# Substitutions in a nanobody against UPF0125 protein GXP23_05470

The nanobody covered a patch of strands and adjoining loops on UPF0125 protein GXP23_05470 from Gammaproteobacteria, where charged side chains lay beside aromatic and aliphatic ones. All structures and binding effects described here were computed, not measured.

Target sequence: MSDLSNYSSKDATTIHVEVIFALPDEQTVIEVELPGQATVDDAIRQSKIMEKYPEIDLEINKTGIFGKLTKRDTVLHPDDRVEIYRPLIADPKAIRKQRAKIRGKLKDY

Starting nanobody: QVQLVESGGGLVQAGDSLRLACAASGITDGIYDMGWFRQAPGKEREYIARIYISNGRTYYADSVKGRYTISRDNAKNTAYLQMNSLKPEDTANYYCAAMDIRPDSDYGYPKYYWGQGTQVTVSS

Computed backbone of the complex, before any changes:
């Protein structure tokens, strides 16, 4: 079959990234290949993770790379890990723990 | 709670090798990978390498590919970063990280644990 698809550009400029969405009882990691200069938003759409989790709304769910909040139009590097975050549960105890950890390596035990 | 302690940094000359270690305690079944990042003064944190806990698969940033090797000793819960052919541009504070893909249910998202860092300085 003579494939006239856009396959040929993949080998010259593609990058590999991961897209992650984690729930307490189910964690999904999807590996995707993207053209160079692809963004966080491109990775999320290519992964089709929002088809698996229709509750994801990128106007509500924050995104990040390697644990750092990141804008959706940020250009990716090879092997980046794109993370989709659930909204934080409104729990003052959990918020205090998160703030204490930012201050440094605090042991609560 | 997961704690990470880096060691092995120091002052070396260009072309030298150095081996970093990251000793982990409190590791849980939720830890997906361990990795290394670095931060030079005035620059953003840079991803260097990671190794998956379940299958040992490794990934490397282009800036270090071919020069750095990440490995893990399961018996000691320790990740290593072998750095060869060091350049002045590799000068940075090096941080070990672990990602827990299953943090506690109150957060509902992956959690990163970070060490305090170990300084690597490469003189020309």
């Amino acid at each position: 079959m003579s494939d006239l698809s856009n396959y040929s550009s993949k080998d010259a400029t593609t990058i590999h990234v991961e897209v992650i969405f984690a729930l307490p009882d189910e964690q999904t990691v999807i590996e995707v290949e993207l053209p160079g200069q692809a963004t966080v938003d491109d990775a999320i759409r290519q992964s089709k993770i929002m088809e698996k989790y229709p509750e994801i709304d990128l106007e509500i769910n924050k995104t990040g790379i390697f644990g750092k909040l990141t804008k959706r139009d940020t250009v990716l590097h090879p092997d980046d890990r794109v993370e989709i975050y659930r909204p934080l549960i409104a729990d003052p105890k959990a918020i205090r723990k998160q703030r204490a950890k930012i201050r440094g390596k605090l042991k609560d035990y | 709670q997961v704690q990470l302690v880096e060691s092995g940094g120091g002052l070396v000359q260009a072309g030298d090798s150095l081996r970093l270690a990251c000793a982990a305690s409190g590791i849980t079944d939720g830890i997906y990978d361990m990795g290394w990042f670095r931060q030079a003064p005035g620059k953003e944190r840079e991803y260097i390498a990671r190794i998956y806990i379940s299958n040992g698969r490794t990934y490397y940033a282009d800036s270090v590919k071919g020069r750095y090797t990440i490995s893990r000793d399961n018996a000691k819960n320790t990740a290593y970063l072998q750095m060869n052919s060091l350049k002045p541009e590799d000068t940075a504070n090096y941080y070990c990280a672990a990602m827990d893909i299953r943090p506690d249910s109150d957060y509902g998202y992956p959690k990163y644990y970070w060490g305090q860092g170990t300084q690597v300085t490469v003189s020309s």

Numbering ran sequentially along each chain rather than by an antibody scheme. Each variant was built from and compared with the baseline, the best design up to that point.

## 1. K111T and Y112D

The K111T and Y112D variant scored far below the starting design and could not be placed reliably on the target. In CDR3, K111 had made no stable contact, whereas Y112 had packed against target F66, G67 and E83 and hydrogen-bonded to R81 and E83. Putting a small acid beside target E83 was a plausible cause, although neither substitution was tested alone.

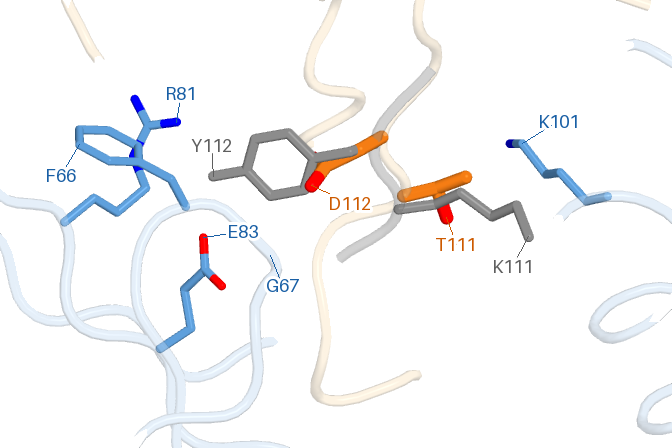
Y112D and K111T are laid onto the earlier pose near target F66, G67, R81 and E83, with old side chains gray, new ones orange and target residues blue. Here and below, any dashes link polar atoms that lie close in one sampled model; the text goes by what most predictions agree on, which may be fewer bonds.

## 2. P110F

P110F in CDR3 gave a better predicted binder and became the baseline. Proline had rested on target A22, while phenylalanine reached G67 and Y85, probably filling more of this surface. The pose shifted: binder Y32 moved from target V29 to I20 and Q27, and framework E44 lost its salt bridge to target K68.

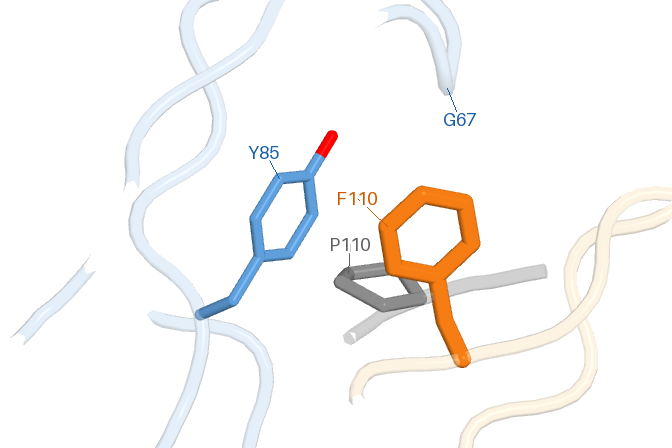
P110F is shown with target G67 and Y85, the old binder laid onto the new pose.

## 3. Y32G and Y52I

Combining Y32G in CDR1 with Y52I in CDR2 scored far below the baseline, leaving no dependable pose. Y32 had packed on target I20 and Q27. Y52 had hydrogen-bonded to target E18 and R81 and lain against Q27 and V29. Neither replacement offered a ring or hydroxyl, and either loss could have been responsible.

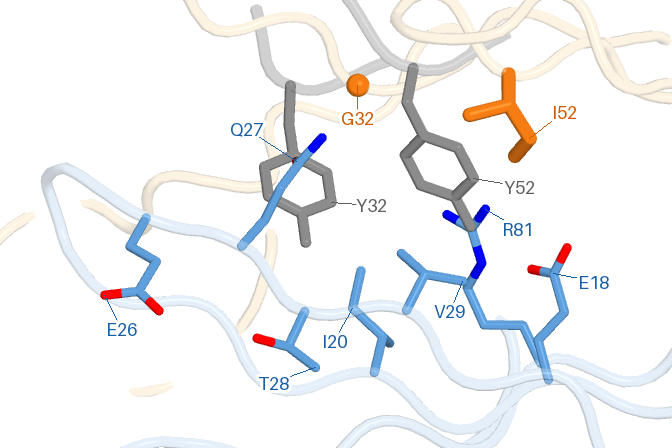
Y32G and Y52I are shown with target E18, I20, Q27, V29 and R81.

## 4. M99F, D100T and Y112K

With M99F, D100T and Y112K in CDR3, the nanobody scored above the baseline, and all three were kept. M99 had only grazed the target, whereas F99 packed on target F66. K112 exchanged tyrosine's packing on target F66 and G67 for a hydrogen bond to the F66 backbone. Position 100 made no lasting contact either way. The new ring may have compensated for the old one, but no single substitution could be credited.

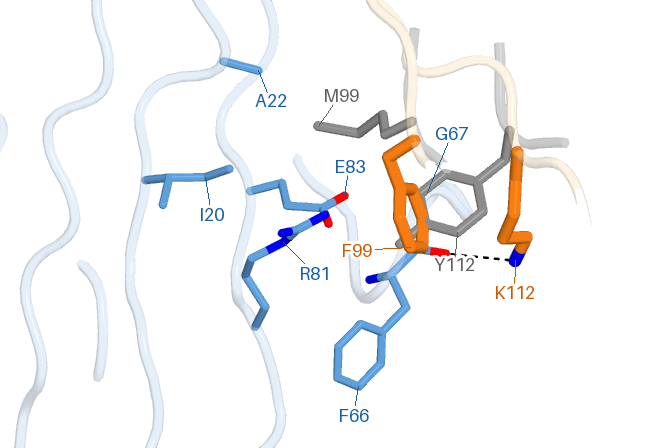
M99F and Y112K are shown with target F66, G67, R81 and E83.

## 5. S105W

S105W scored level with the baseline and was not retained. This CDR3 serine had brushed target I89, and tryptophan merely brushed I89 and A90, while binder Y109 lost its packing on target L88. The position appeared too peripheral to bury a large ring.

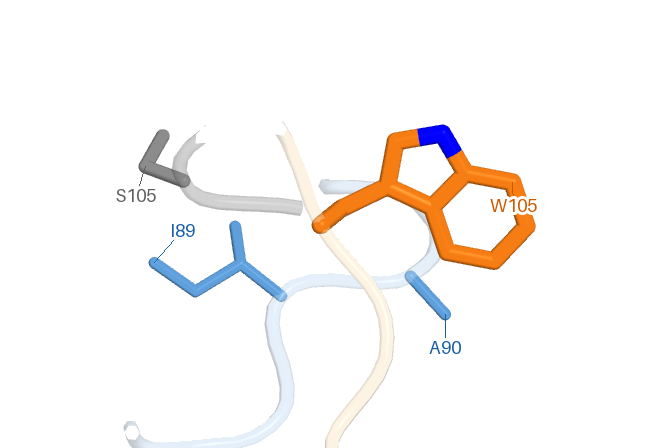
S105W is shown with target I89 and A90, the old binder laid onto the new pose.

## 6. D33W and R57L

D33W with R57L produced a much poorer predicted binder whose placement was uncertain. D33 in CDR1 had formed a salt bridge with target R81, which tryptophan could not supply. R57 in CDR2 had packed on target V29.

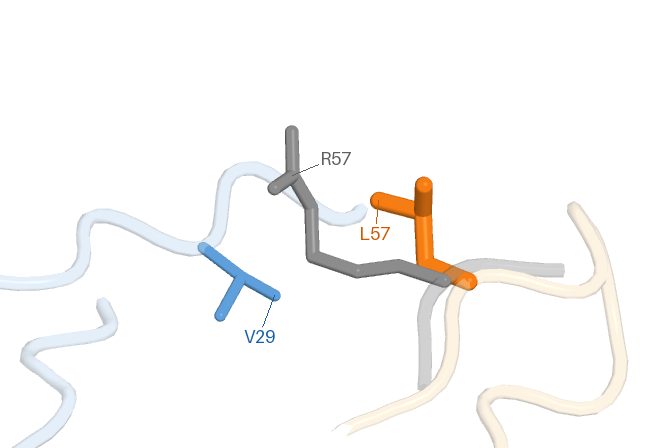
R57L is laid onto the earlier pose beside target V29.

## 7. D33T

D33T alone scored far below the baseline, with no reliable pose. Threonine was close to aspartate in size but lacked the charge to pair with target R81. This suggested that the salt bridge was an anchor, and that its loss could have sufficed to explain the previous result.

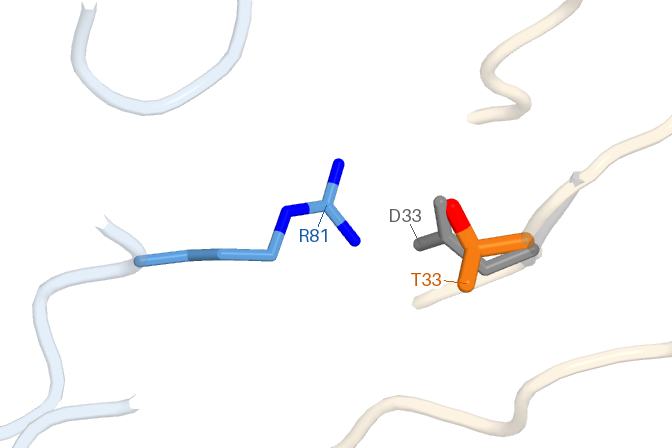
D33T is laid onto the earlier pose beside target R81.

## 8. Y32I, F99V and S105A

The variant carrying Y32I, F99V and S105A fell far below the baseline and had no well-defined binding position. Branched aliphatic side chains replaced two rings, Y32 on target I20 and Q27 and F99 on target F66. Those losses seemed likelier causes than the change at S105, which had scarcely reached target I89.

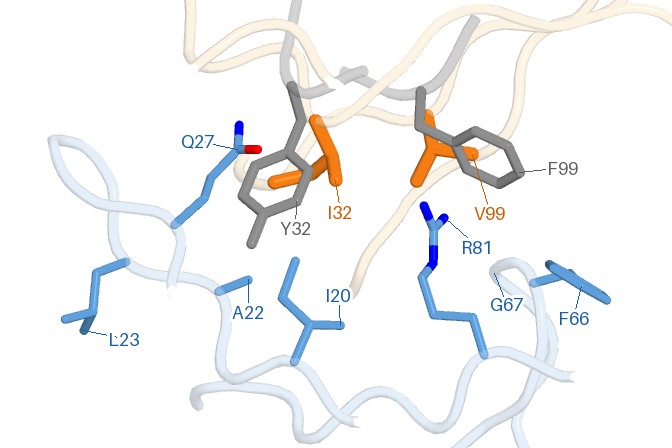
Y32I and F99V are shown with target I20, Q27 and F66.

## 9. I101M

I101M left predicted binding essentially unchanged, and the baseline stood. Both side chains packed on target A22, L23 and P24, suggesting that this loop accepted either medium-sized hydrophobic residue from CDR3.

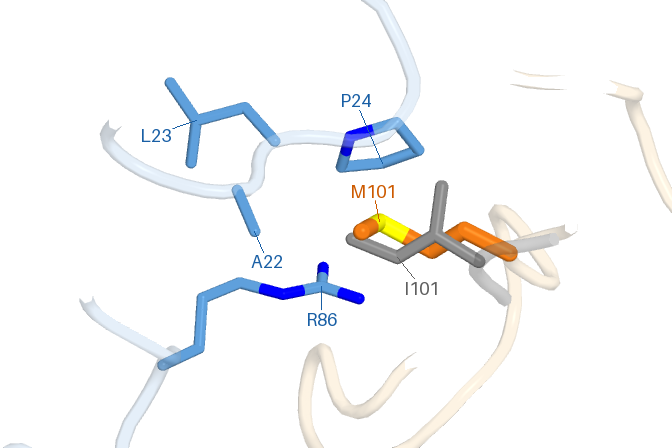
I101M is shown with target A22, L23, P24 and R86.

## 10. Y52P and S105R

Y52P and S105R together made a far poorer predicted binder. Proline gave up tyrosine's hydrogen bonds to target E18 and R81 and its broad packing, leaving a glancing contact with Q27. Binder R50 and N55 also lost hydrogen bonds. Position 105 went from skimming target I89 to skimming R86, so the damage more probably came from CDR2.

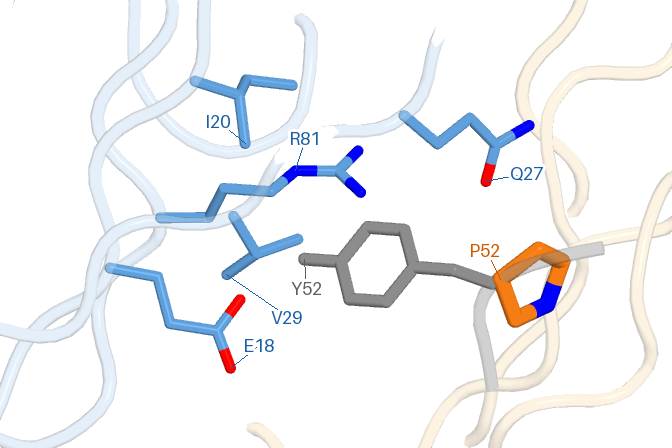
Y52P is shown with target E18, I20, Q27, V29 and R81.

## 11. I53T and S105A

The pair I53T and S105A scored above the baseline and was carried forward. I53 in CDR2 had hardly met target Q27, whereas T53 hydrogen-bonded to it through the binder backbone. Binder S54 also gained a bond to Q27 as N55 lost its own. A105 only grazed target A90, but nearby binder Y107 gained packing on target R86. Small adjustments in either loop could have explained the gain.

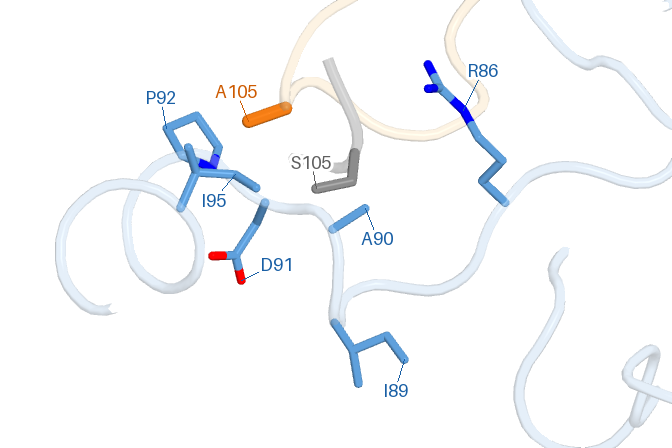
S105A is shown with target R86, I89 and A90.

## 12. R50K, S54P and R57T

Three CDR2 substitutions, R50K, S54P and R57T, scored far below the baseline. K50 kept the salt bridge to target E18 but lost arginine's packing on F66 and its bond to the D79 backbone. P54 still packed on target Q27 but no longer hydrogen-bonded to it. T57 lost salt bridges to target E18 and E31 and packing on V29. The cost probably reflected this thinning of the polar network.

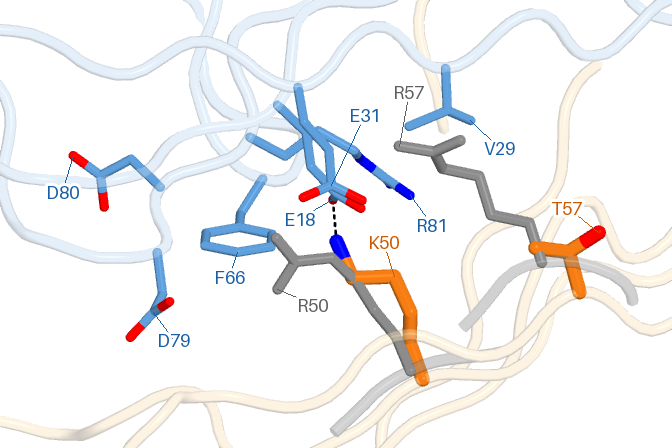
R50K and R57T are shown with target E18, V29, E31, F66 and D79.

## 13. Y59I

Y59I was a much poorer predicted binder. The CDR2 tyrosine had packed on target E18, E31 and D79 and hydrogen-bonded to D79 and the H16 backbone. Isoleucine retained only the packing on E18, suggesting that this acidic patch needed tyrosine's reach and hydrogen bonding.

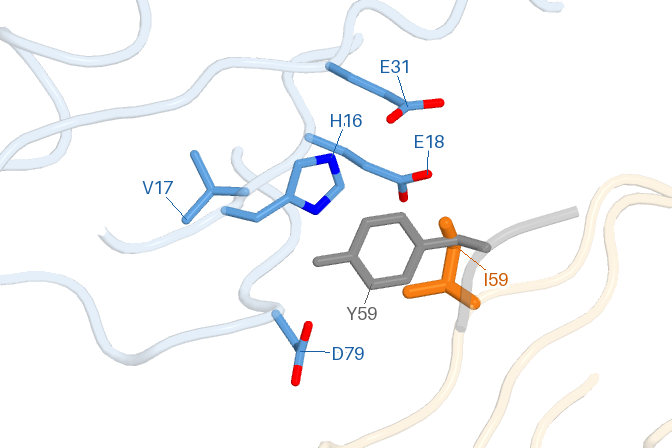
Y59I is shown with target H16, E18, E31 and D79.

## 14. Y32D, R102N and A105P

Introducing Y32D, R102N and A105P dropped the score far below the baseline, and no trustworthy pose emerged. Aspartate put a charge where Y32 had covered hydrophobic target I20. R102 had bonded to target R86 through its own backbone, and A105 had lightly touched A90. Proline may also have distorted CDR3, so the cause remained unresolved.

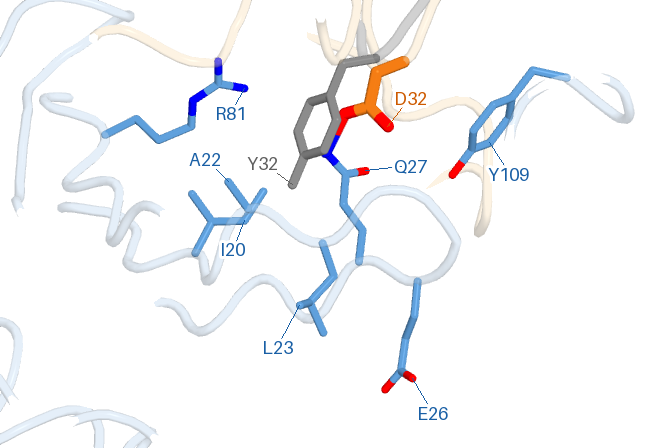
Y32D is shown with target I20, A22, L23 and Q27.

## 15. I101W, P103Y and D106H

The CDR3 variant I101W, P103Y and D106H scored far below the baseline. W101 kept isoleucine's packing on target L23 and P24 but lost A22. Position 103 traded a marginal contact with target P24 for one with R86. H106 gained a backbone-to-backbone bond with target L88, where aspartate had only brushed R86. These modest changes did not explain so large a drop.

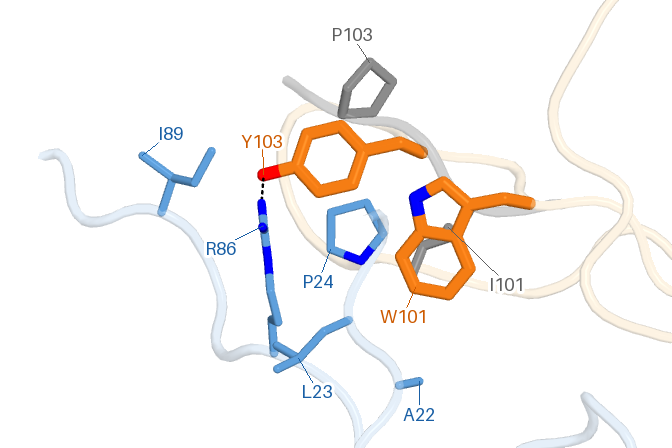
I101W and P103Y are shown with target A22, L23, P24 and R86.

## 16. D33E

D33E yielded a far poorer predicted binder. The salt bridge to target R81 survived, while binder Y107 lost its packing on target R86 and binder P103 gained contacts with target P24 and R86. The contacts gave no clear explanation, but together with D33T the result implied that both charge and length mattered.

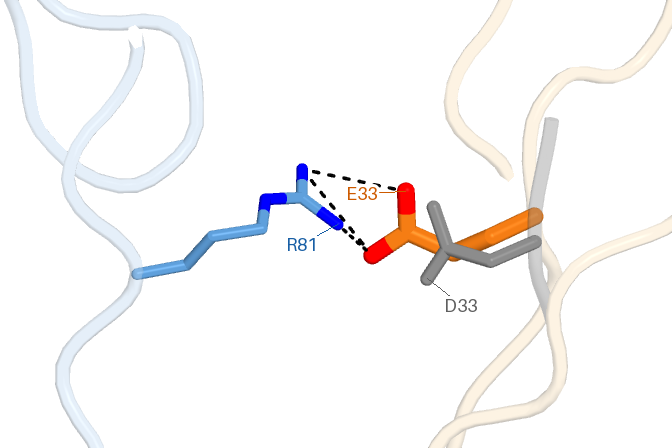
D33E is shown beside target R81.

## 17. Y59A, I101M and F110Y

Together, Y59A, I101M and F110Y scored far below the baseline. Alanine reduced the extensive contacts of Y59 to a faint one with target E18. M101 lost target A22 but bonded through its backbone to R86. Y110 kept target A22 and Y85 but lost phenylalanine's packing on I20, G67 and E83. Since Y59I alone had been very costly, the added hydroxyl at position 110 could not be blamed with certainty.

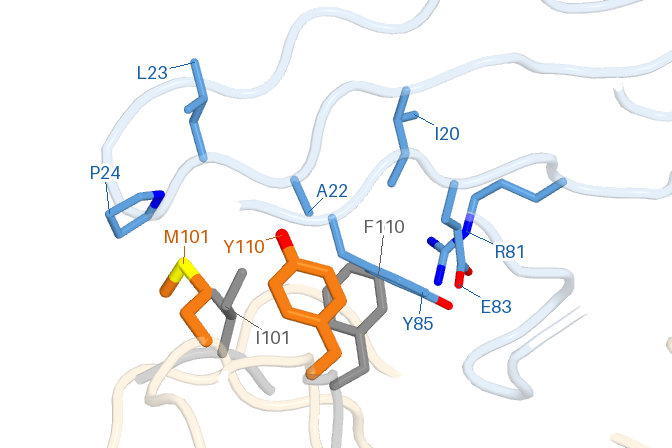
F110Y and I101M are shown with target I20, A22, L23, P24, E83 and Y85.

## 18. Y59K

Y59K scored below the baseline. Lysine packed on target E18 and formed a salt bridge with D79, but lost tyrosine's contacts with H16 and E31. The penalty was smaller than for isoleucine, consistent with a positive charge partly replacing tyrosine on this acidic surface.

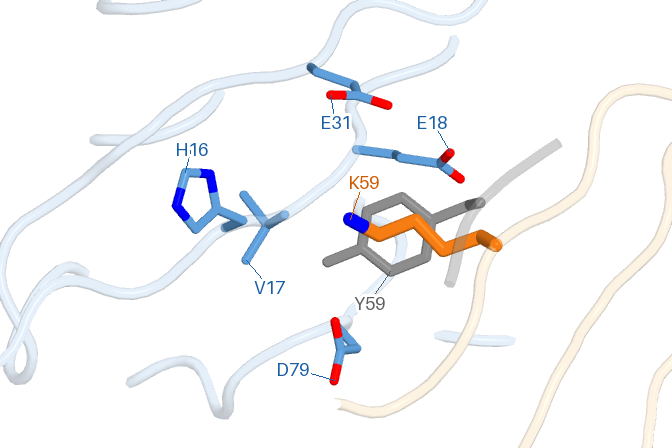
Y59K is shown with target H16, E18, E31 and D79.

## 19. Y32N, I101W and A105K

Y32N, I101W and A105K gave a poorer predicted binder. N32 kept the backbone bond to target Q27 and added another hydrogen bond, but lost tyrosine's packing on I20 and Q27. W101 held target P24 while losing A22 and L23, and K105 lost alanine's slight contact with A90. Binder F110 also left target Y85. Reduced packing probably outweighed the extra bond.

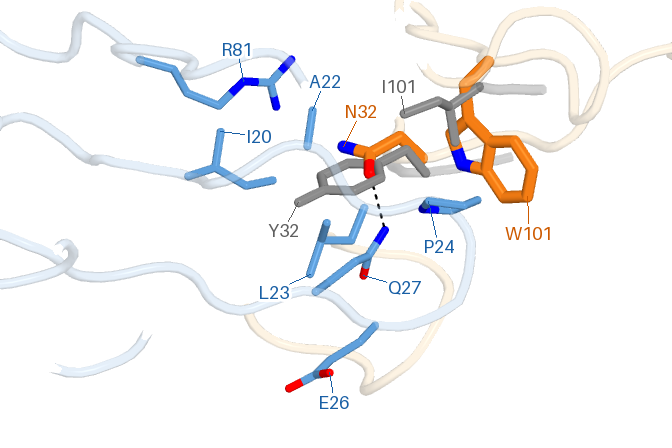
Y32N and I101W are shown with target I20, A22, L23, P24 and Q27.

## The best design and what the predictions favored

Variant 11 was the best overall, carrying I53T, M99F, D100T, S105A, P110F and Y112K. It scored far above the starting design, and its interface was predicted with confidence.

Final nanobody: QVQLVESGGGLVQAGDSLRLACAASGITDGIYDMGWFRQAPGKEREYIARIYTSNGRTYYADSVKGRYTISRDNAKNTAYLQMNSLKPEDTANYYCAAFTIRPDADYGYFKKYWGQGTQVTVSS

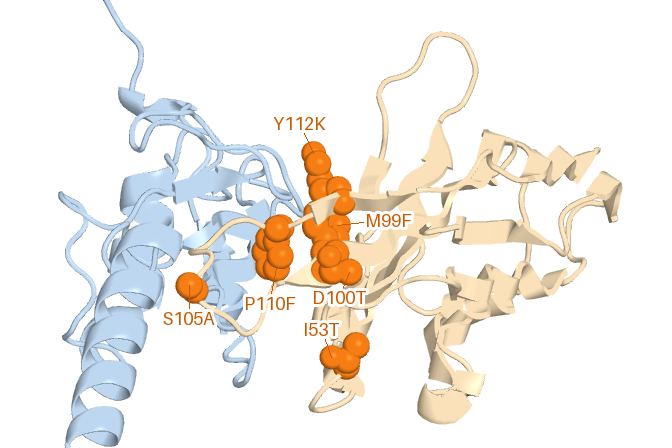
The final complex shows the target in pale blue, the binder in pale orange and side chains that differ from the start as orange spheres.

On the charged part of the target, the predictions favored a short acid at binder position 33 facing R81 and tyrosine at 59 across H16, E18, E31 and D79. Single substitutions supported both preferences. Combined substitutions also pointed to tyrosine at 52, bonding to target E18 and R81, and arginines at 50 and 57, pairing with target E18 and, for 57, E31.

Elsewhere, the predictions favored rings: phenylalanine at 110 against target I20, A22, G67, E83 and Y85 and, less directly, phenylalanine at 99 on F66 and tyrosine at 32 on I20 and Q27. Target A22 to P24 suited a medium-sized hydrophobic residue at 101. The best design also bonded to target Q27 through small polar residues at 53 and 54, and to the F66 backbone through lysine at 112.

The changes to avoid were neutralizing or lengthening D33 and replacing Y59. Variants that removed Y32 or Y52, or placed tryptophan at 101 or aspartate at 112, also scored lower, though always alongside other substitutions. Extra bulk at the peripheral position 105 brought no predicted benefit.